The target is Caffeine-induced death protein 2 from Mucorales.

Target sequence: MTDTPLNASTCYNLSFFKEMMKELRRVDDNIILRLNGTDTHSENACGDFFSQLSAAYKKRDDAIDYCLKVMDDELDRKNKLLQEDPDDYDTQSSIFSDETKRRMINNERMVEEAVRERTFQVFKNKCRVFDVSSLQAKK

Starting minibinder sequence: MRVRFENNEEAEAFKRRFLREARKKLGKGRVIPYAYQDEDGDEVLVFFYVSKDGEVVVLAWNLFKNDIEVYGLDLE

Computed backbone of the complex, before any changes:
């Protein structure tokens, strides 16, 4: 298990960002196996599992938010450079690249929604003793 | 030509070199960027360098695989 810290380089390199998100999604990818190892007749065990899931989700949300901020700051800096030299082809093309990367990073929110919906259905079916209605934050 | 890089930062540096060499070969021009999604779902950036005489060289960059193809210019 690699513990690579999140930094700006990960945000600039879309394949690194995607691989990091894939690693952070292992709990969802393995949801059935993890729930099979949980006492799903215990409300406390289900509550503990849900807390771990929520913490994993916060970590993924924080990663996306961080990288969007990194890209927005970089785009702001480059747009100011372009104002000073509007014919700078390197800056123009770099802005296009960064805007595209930002869009791809932001699209991970859609992937998160789909992944979490699936995980939620599996969790609810296995942990029937646990009431998740008060814990859903997404509208 | 076709080349593969390990990350976006290296591919970006190669794209900057492409633009510099295109300007050297063709003279002053404009850069026209374009993006599309390929059959694998990967986002591909395409940069057309168009000289004032209408000559065109092209770089295509797969953002996820970091494969770059260049048409009309030899960068080694």
């Amino acid at each position: 298990m690699t513990d690579t810290p999140l930094n700006a380089s990960t945000c600039y390199n879309l394949s690194f960002f995607k691989e990091m998100m894939k690693e952070l999604r292992r709990v969802d990818d393995n949801i059935i196996l993890r729930l099979n190892g949980t006492d799903t007749h215990s409300e406390n065990a289900c509550g503990d599992f849900f807390s771990q899931l929520s913490a994993a989700y916060k970590k993924r949300d924080d990663a996306i938010d961080y990288c969007l901020k990194v890209m927005d700051d970089e785009l702001d800096r480059k747009n100011k450079l372009l104002q000073e030299d509007p014919d700078d082809y390197d800056t123009q093309s770099s802005i296009f690249s960064d805007e595209t990367k930002r869009r791809m990073i932001n699209n991970e929110r859609m992937v998160e929604e789909a992944v979490r919906e699936r995980t939620f259905q599996v969790f609810k079916n296995k942990c029937r003793v646990f009431d998740v209605s008060s814990l859903q934050a997404k509208k | 030509m076709r080349v593969r890089f390990e990350n976006n930062e290296e591919a970006e540096a190669f794209k900057r070199r492409f633009l510099r060499e295109a300007r050297k070969k063709l003279g002053k021009g404009r850069v026209i960027p374009y993006a599309y999604q390929d059959e694998d779902g990967d986002e591909v950036l395409v940069f057309f360098y168009v000289s004032k005489d209408g000559e065109v060289v092209v770089l295509a960059w797969n953002l996820f695989k970091n494969d770059i193809e260049v048409y009309g210019l030899d960068l080694e």

Every structure described here, and every gain, loss or lack of change, is a computed estimate rather than a measurement.

## Trial 1: Glu9 and Glu43

The starting design, the first template, receives aspartate in place of Glu9 and asparagine in place of Glu43. Glu9, in helix 1, makes a backbone hydrogen bond with target Asn13. Glu43, in strand 3, lies against target Thr100 and Met104 and forms a salt bridge with Arg103.

The variant ranks far lower, cannot be placed reliably on the target and is dropped. Losing the charge that pairs with Arg103 is a plausible cause, though either substitution could be responsible.

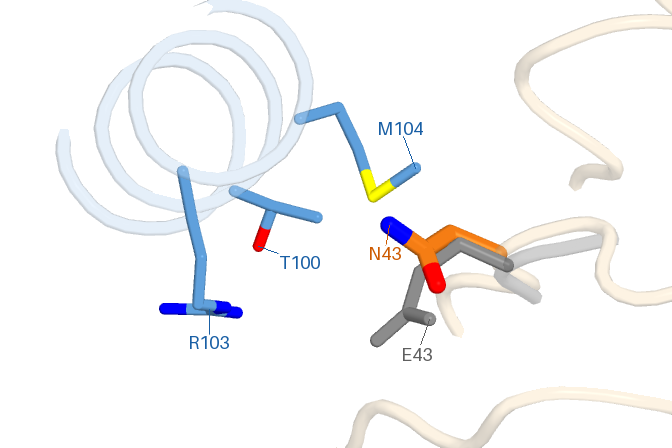
Asparagine in place of Glu43 near target Thr100, Arg103 and Met104, with the old side chain gray, the new one orange and target residues blue. Here and below, any dashes link polar atoms that lie close in one sampled model; some don't hold up in repeat predictions, and the text doesn't count them.

## Trial 2: Leu19 and Gly29

The binder takes asparagine in place of Leu19 and tryptophan in place of Gly29. Leu19, in helix 1, only grazes target Tyr89, Asp90 and Ser93, while Gly29, in strand 2, hydrogen-bonds to Tyr89 through its backbone.

The pair is predicted to be severely damaging, and the template stays. No dependable complex emerges. Tryptophan may not fit where glycine does, or the polar asparagine may unsettle the helix's packing.

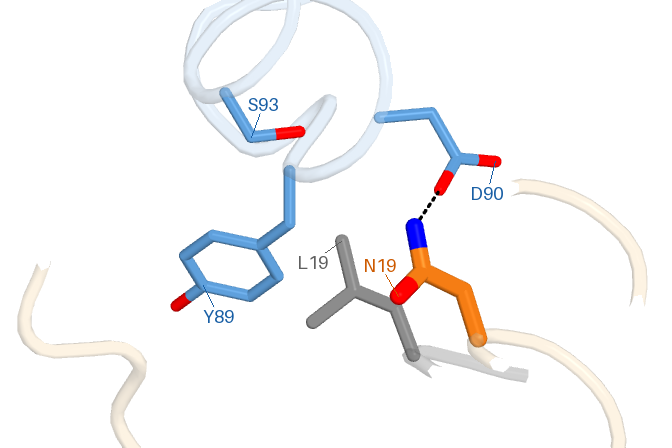
Asparagine in place of Leu19, with target Tyr89, Asp90 and Ser93.

## Trial 3: Arg16

Helix 1 receives histidine in place of Arg16, which rests against target Asp90.

This design is expected to be a stronger binder and becomes the template. His16 keeps the contact and adds a hydrogen bond to Asp90. Elsewhere, binder Leu19 settles against target Tyr89, and binder Trp61 against target Ser97. The compact ring probably presents its donor to Asp90 better than the long, flexible arginine.

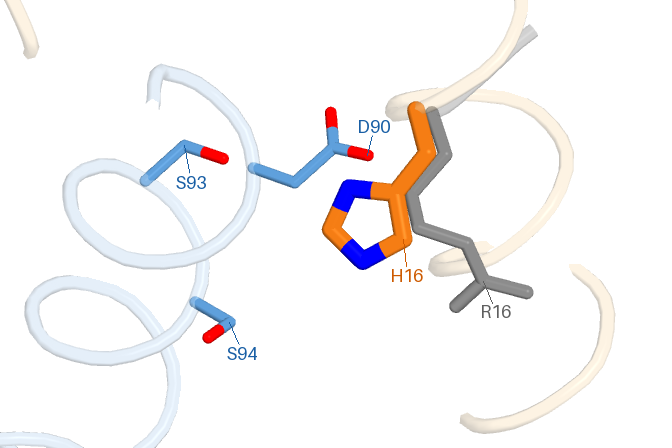
Histidine in place of Arg16, with target Asp90, Ser93 and Ser94.

## Trial 4: Tyr34, Leu45 and Phe64

This trial puts phenylalanine in place of Tyr34, tyrosine in place of Leu45 and methionine in place of Phe64. Tyr34, in strand 2, just brushes target Phe96. Leu45, in strand 3, sits against target Phe96, Ser97 and Thr100, and the loop residue Phe64 meets target Leu14 and Lys18.

The combination ranks far lower and is discarded, its position on the target uncertain. Crowding by Tyr45 is one possible explanation, but its effect is not isolated.

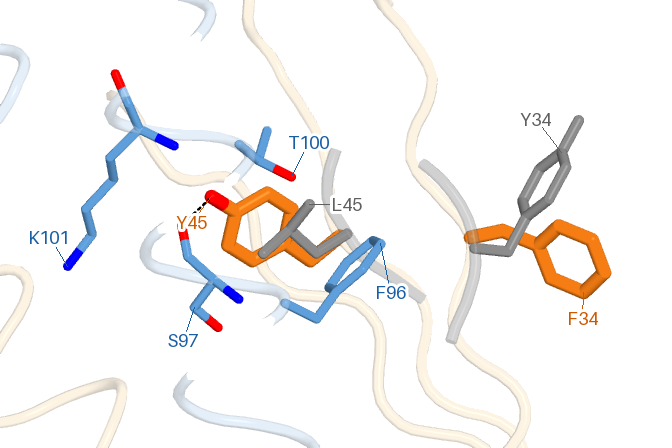
Tyrosine in place of Leu45 and phenylalanine in place of Tyr34, with target Phe96, Ser97, Thr100 and Lys101.

## Trial 5: Glu9 and Glu43

The substitutions are isoleucine in place of Glu9 and aspartate in place of Glu43. In the template, Glu9 bonds to target Asn13 through both backbone and side chain, and Glu43 contacts target Thr100, Arg103 and Met104.

A much weaker binder is expected, so neither is kept. The complex is too uncertain to interpret. Isoleucine has no side-chain group for hydrogen bonding, and aspartate, though still acidic, may fall short of Arg103.

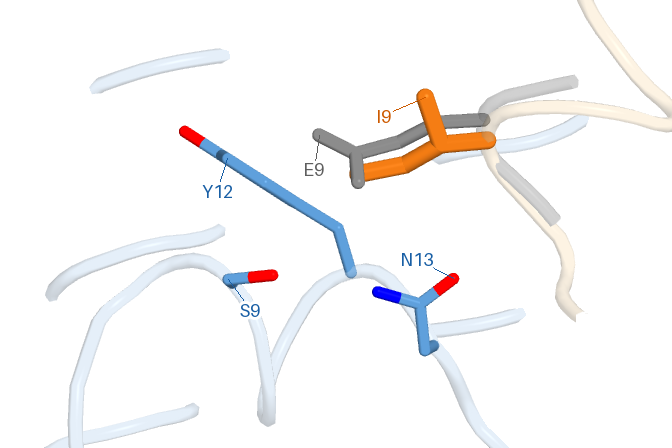
Isoleucine in place of Glu9, with target Ser9, Tyr12 and Asn13.

## Trial 6: Asn7, Leu45 and Tyr49

Here the binder has valine in place of Asn7, histidine in place of Leu45 and valine in place of Tyr49. The loop residue Asn7 touches target Phe16. In strand 3, Leu45 meets target Phe96, Ser97 and Thr100, and Tyr49 leans on target Tyr89.

These substitutions are predicted to be highly damaging and are set aside. No trustworthy arrangement is found. A polar ring at 45 and a smaller side chain at 49 could each erode the sheet's nonpolar contact.

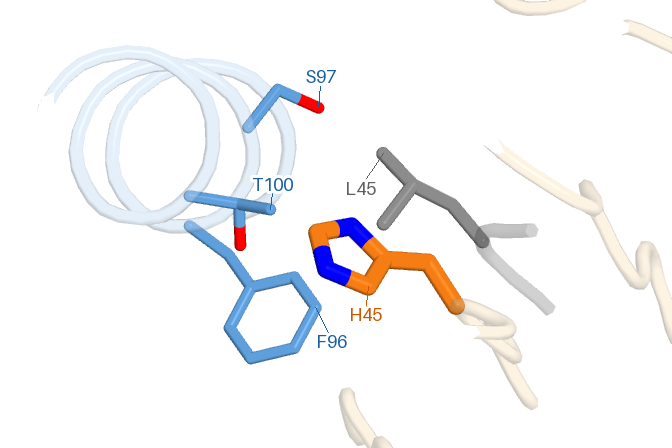
Histidine in place of Leu45, with target Phe96, Ser97 and Thr100.

## Trial 7: Asn8, Arg23 and Glu43

The trial combines aspartate in place of Asn8, lysine in place of Arg23 and tyrosine in place of Glu43. In helix 1, Asn8 hydrogen-bonds to target Asn13 and the Leu14 backbone and touches Lys101, while Arg23 lies against target Tyr89. Glu43 pairs with target Arg103 beside Thr100 and Met104.

The result ranks far below the template, which stands. Asp8 gains a salt bridge with Lys101 but loses the Leu14 bond, Lys23 hardly reaches Tyr89, and Tyr43 retains only Met104. Binder Asn7, Glu9 and Trp61 also lose contacts. The new salt bridge apparently cannot offset these losses.

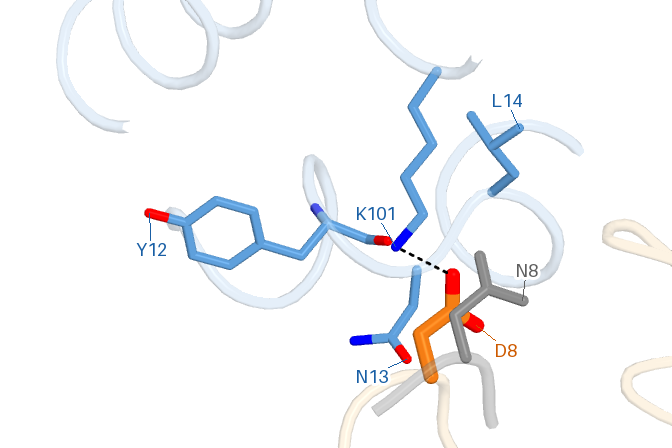
Aspartate in place of Asn8, with target Tyr12, Asn13, Leu14 and Lys101.

## Trial 8: Glu12

The only substitution is glutamine in place of Glu12, a helix 1 residue that touches target Ser94 and hydrogen-bonds to Ser97.

It is predicted to be severely damaging and is not kept. The variant has no well-defined placement. Since glutamine is nearly the same size, the carboxylate itself probably matters, perhaps as a better acceptor for serine hydroxyls.

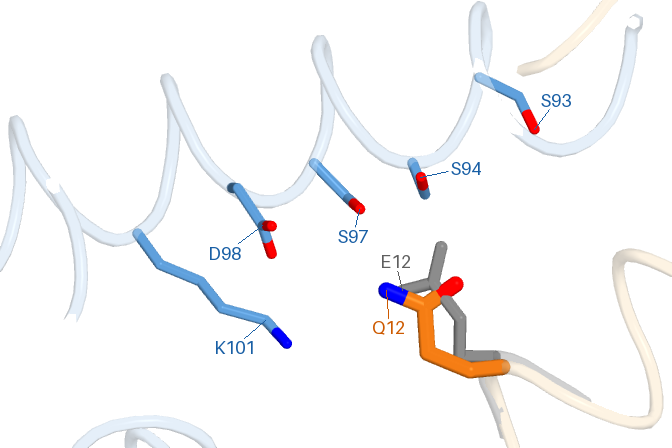
Glutamine in place of Glu12, overlaid on the template's pose, with target Ser93, Ser94, Ser97, Asp98 and Lys101.

## Trial 9: Asn8, Tyr34 and Tyr49

The binder receives glutamine in place of Asn8, valine in place of Tyr34 and leucine in place of Tyr49. Asn8 contacts target Asn13, Leu14 and Lys101, Tyr34 skims target Phe96, and Tyr49 rests on target Tyr89.

This variant is expected to be a far weaker binder and is dropped. With no reliable structure, the cause is open: glutamine may be too long at 8, or leucine a poor substitute for the ring at 49.

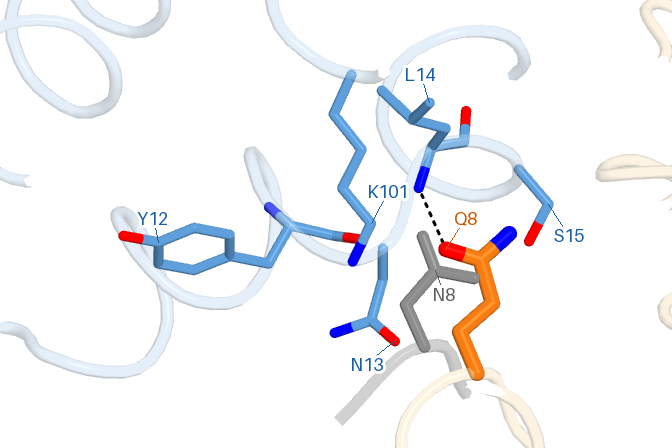
Glutamine in place of Asn8, with target Tyr12, Asn13, Leu14, Ser15 and Lys101.

## Trial 10: Glu9

Helix 1 takes tyrosine in place of Glu9, whose backbone and side chain bond to target Asn13.

The design ranks lower, leaving the template unchanged. Tyr9 spreads over target Ser9, Tyr12 and Asn13 and keeps the backbone bond, but the side-chain bond disappears. Binder Glu12 also comes close to the like-charged target Asp98. The added surface seems not to repay the lost polar contact.

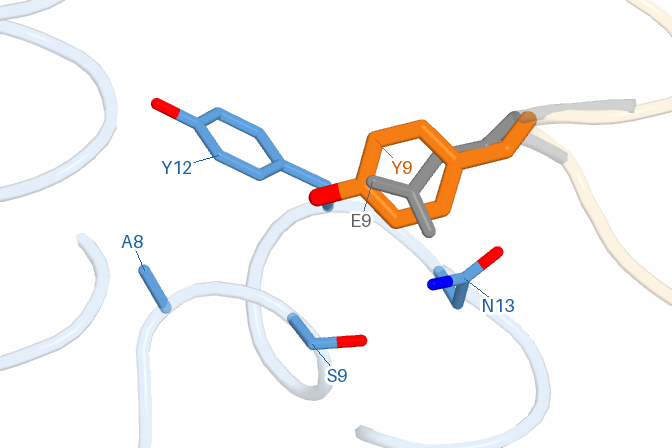
Tyrosine in place of Glu9, with target Ala8, Ser9, Tyr12 and Asn13.

## Trial 11: His16 and Leu45

This trial uses asparagine in place of His16 and glutamine in place of Leu45. His16 hydrogen-bonds to target Asp90, and Leu45 covers target Phe96, Ser97 and Thr100.

The pair is predicted to be very damaging and is discarded. Asn16 touches Asp90 without bonding to it. Gln45 hydrogen-bonds to Ser97 and Thr100, while binder Glu12 trades its Ser97 bond for one to target Ser94, and binder Glu9 and Trp61 lose contacts. Gln45 may compete with existing partners for Ser97, although Asn16 could equally explain the drop.

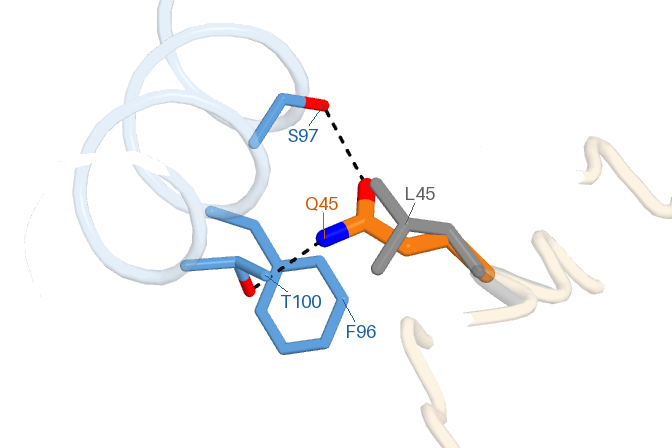
Glutamine in place of Leu45, with target Phe96, Ser97 and Thr100.

## Trial 12: Pro33

Strand 2 receives isoleucine in place of Pro33, which lies against target Phe96.

The variant ranks far lower and is not carried forward. Its docking is uncertain. Both residues are nonpolar, so proline's compact ring or its restraint on the backbone is probably what counts.

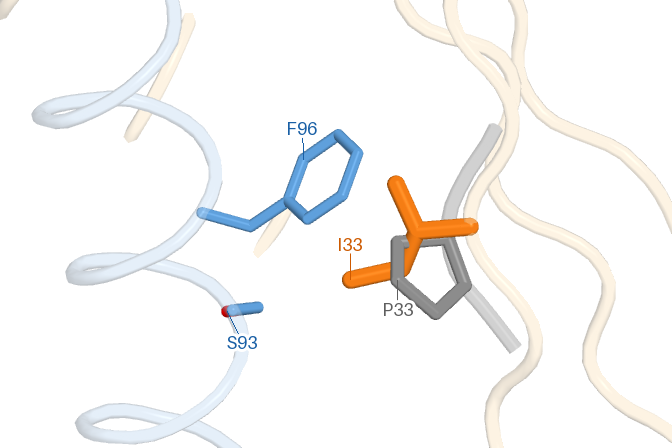
Isoleucine in place of Pro33, with target Ser93 and Phe96.

## Trial 13: Asn8, Lys15 and Tyr34

The substitutions are serine in place of Asn8, leucine in place of Lys15 and serine in place of Tyr34. Asn8 contacts target Asn13, Leu14 and Lys101. Lys15, in helix 1, hydrogen-bonds to target Ser93, and Tyr34 is at the fringe of target Phe96.

Together they are predicted to be advantageous, and all enter the template. Ser8 keeps the backbone bond to Asn13 and hydrogen-bonds to Lys101, Leu15 touches Ser93 without a bond, and Ser34 remains peripheral. Binder Glu12 gains a bond to target Ser94, while binder Asn7 loses target Phe16 and Glu9 its backbone bond. The new polar contacts may help, but no single substitution can be credited.

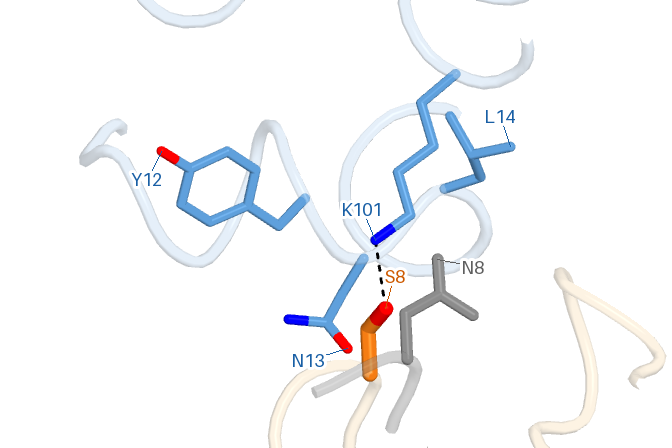
Serine in place of Asn8, with target Tyr12, Asn13, Leu14 and Lys101.

## Trial 14: Asn7 and Phe47

The binder takes threonine in place of Asn7, now only grazing target Asn13, and tyrosine in place of Phe47, which sits in strand 3 against target Ser93 and Phe96.

The design ranks higher and becomes the template. Tyr47 preserves the ring contacts and adds a hydrogen bond to the Ser93 backbone, while Thr7 stays marginal. The new hydroxyl is the likelier source of the gain, though it is not tested alone.

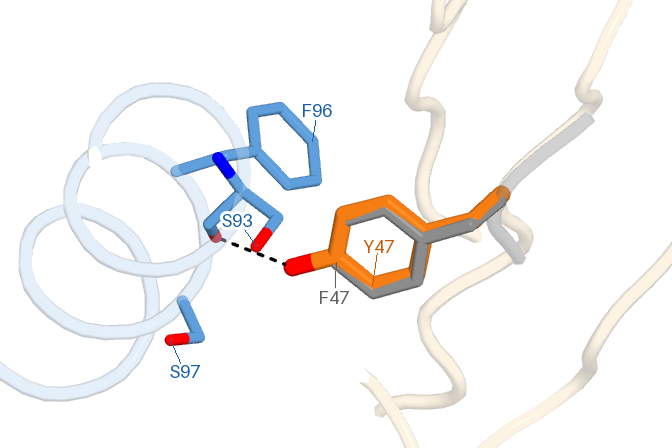
Tyrosine in place of Phe47, with target Ser93, Phe96 and Ser97.

## Trial 15: Glu12, Val31 and Ser34

This trial places lysine in place of Glu12, methionine in place of Val31 and leucine in place of Ser34. Glu12 bonds to target Ser94 and Ser97 near the like-charged Asp98. In strand 2, Val31 meets target Tyr89 and Ser34 scarcely reaches target Phe96.

A much weaker binder is expected, and the template stays. None of the new residues holds a consistent contact, and binder Leu63 loses target Lys101. Lysine might seem a good partner for Asp98, but as trial 8 suggests, the serines probably need the carboxylate. The other substitutions may contribute too.

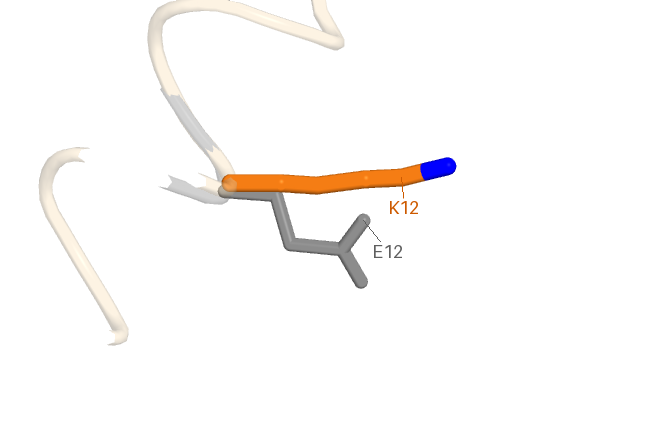
Lysine in place of Glu12, with the template overlaid on the variant's pose.

## Trial 16: Tyr47

Strand 3 takes leucine in place of Tyr47, which contacts target Ser93 and Phe96 and bonds to the Ser93 backbone.

The substitution is predicted to be severely damaging and is dropped. No credible complex remains. Phenylalanine serves here in earlier templates without a hydroxyl, so losing the aromatic ring is probably the main cost.

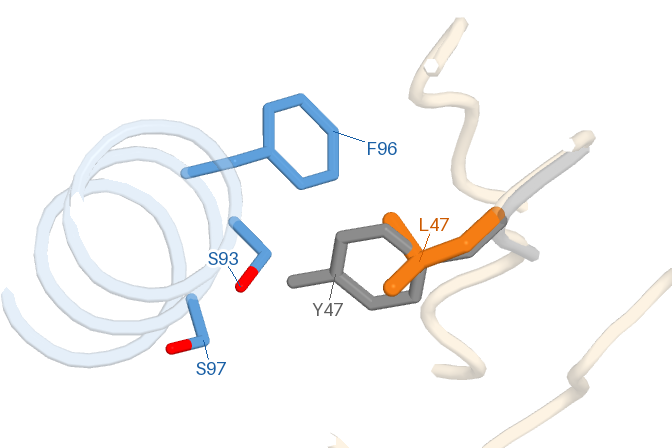
Leucine in place of Tyr47, overlaid on the template's pose, with target Ser93, Phe96 and Ser97.

## What the predictions favor

The best design is that of trial 14, carrying Thr7, Ser8, Leu15, His16, Ser34 and Tyr47. It ranks far above the start, and its modelled interface is confident.

Final sequence: MRVRFETSEEAEAFLHRFLREARKKLGKGRVIPSAYQDEDGDEVLVYFYVSKDGEVVVLAWNLFKNDIEVYGLDLE

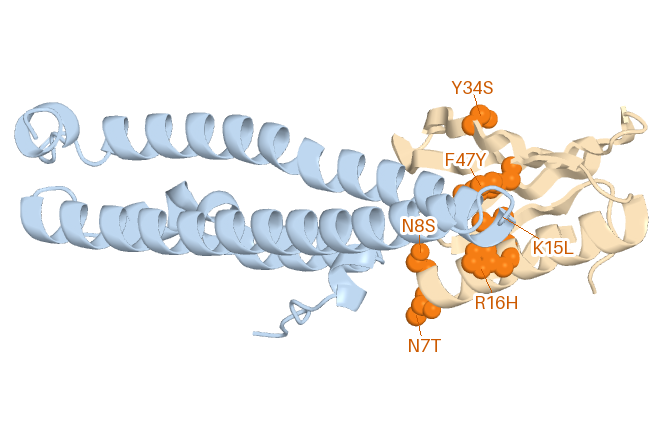
The final complex, with the target pale blue, the binder pale orange and the side chains that differ from the start as orange spheres.

On binder helix 1, the predictions favor well-placed hydrogen-bonding groups: glutamate at 12 for target Ser94 and Ser97, histidine at 16 for Asp90 and Ser94, and glutamate at 9 for Asn13. Serine at 8, facing target Asn13 and Lys101, is supported only in combination.

On the binder's sheet, they favor proline at 33 and an aromatic residue at 47 against target Phe96, with tyrosine also bonding to the Ser93 backbone. Binder Leu45 against Phe96, Glu43 opposite Arg103, and Gly29, Val31 and Tyr49 around Tyr89 are worth retaining, although they are altered only alongside other positions. Binder Trp61, Leu63 and Phe64 extend the interface to target Ser97, Leu14 and Lys18.

The clearest things to avoid are removing the charge at binder position 12, the proline at 33 or the ring at 47. Extra contacts alone are a poor guide: a new salt bridge at 8, more surface at 9 and new hydrogen bonds at 45 all appear in lower-ranked designs that give up existing interactions.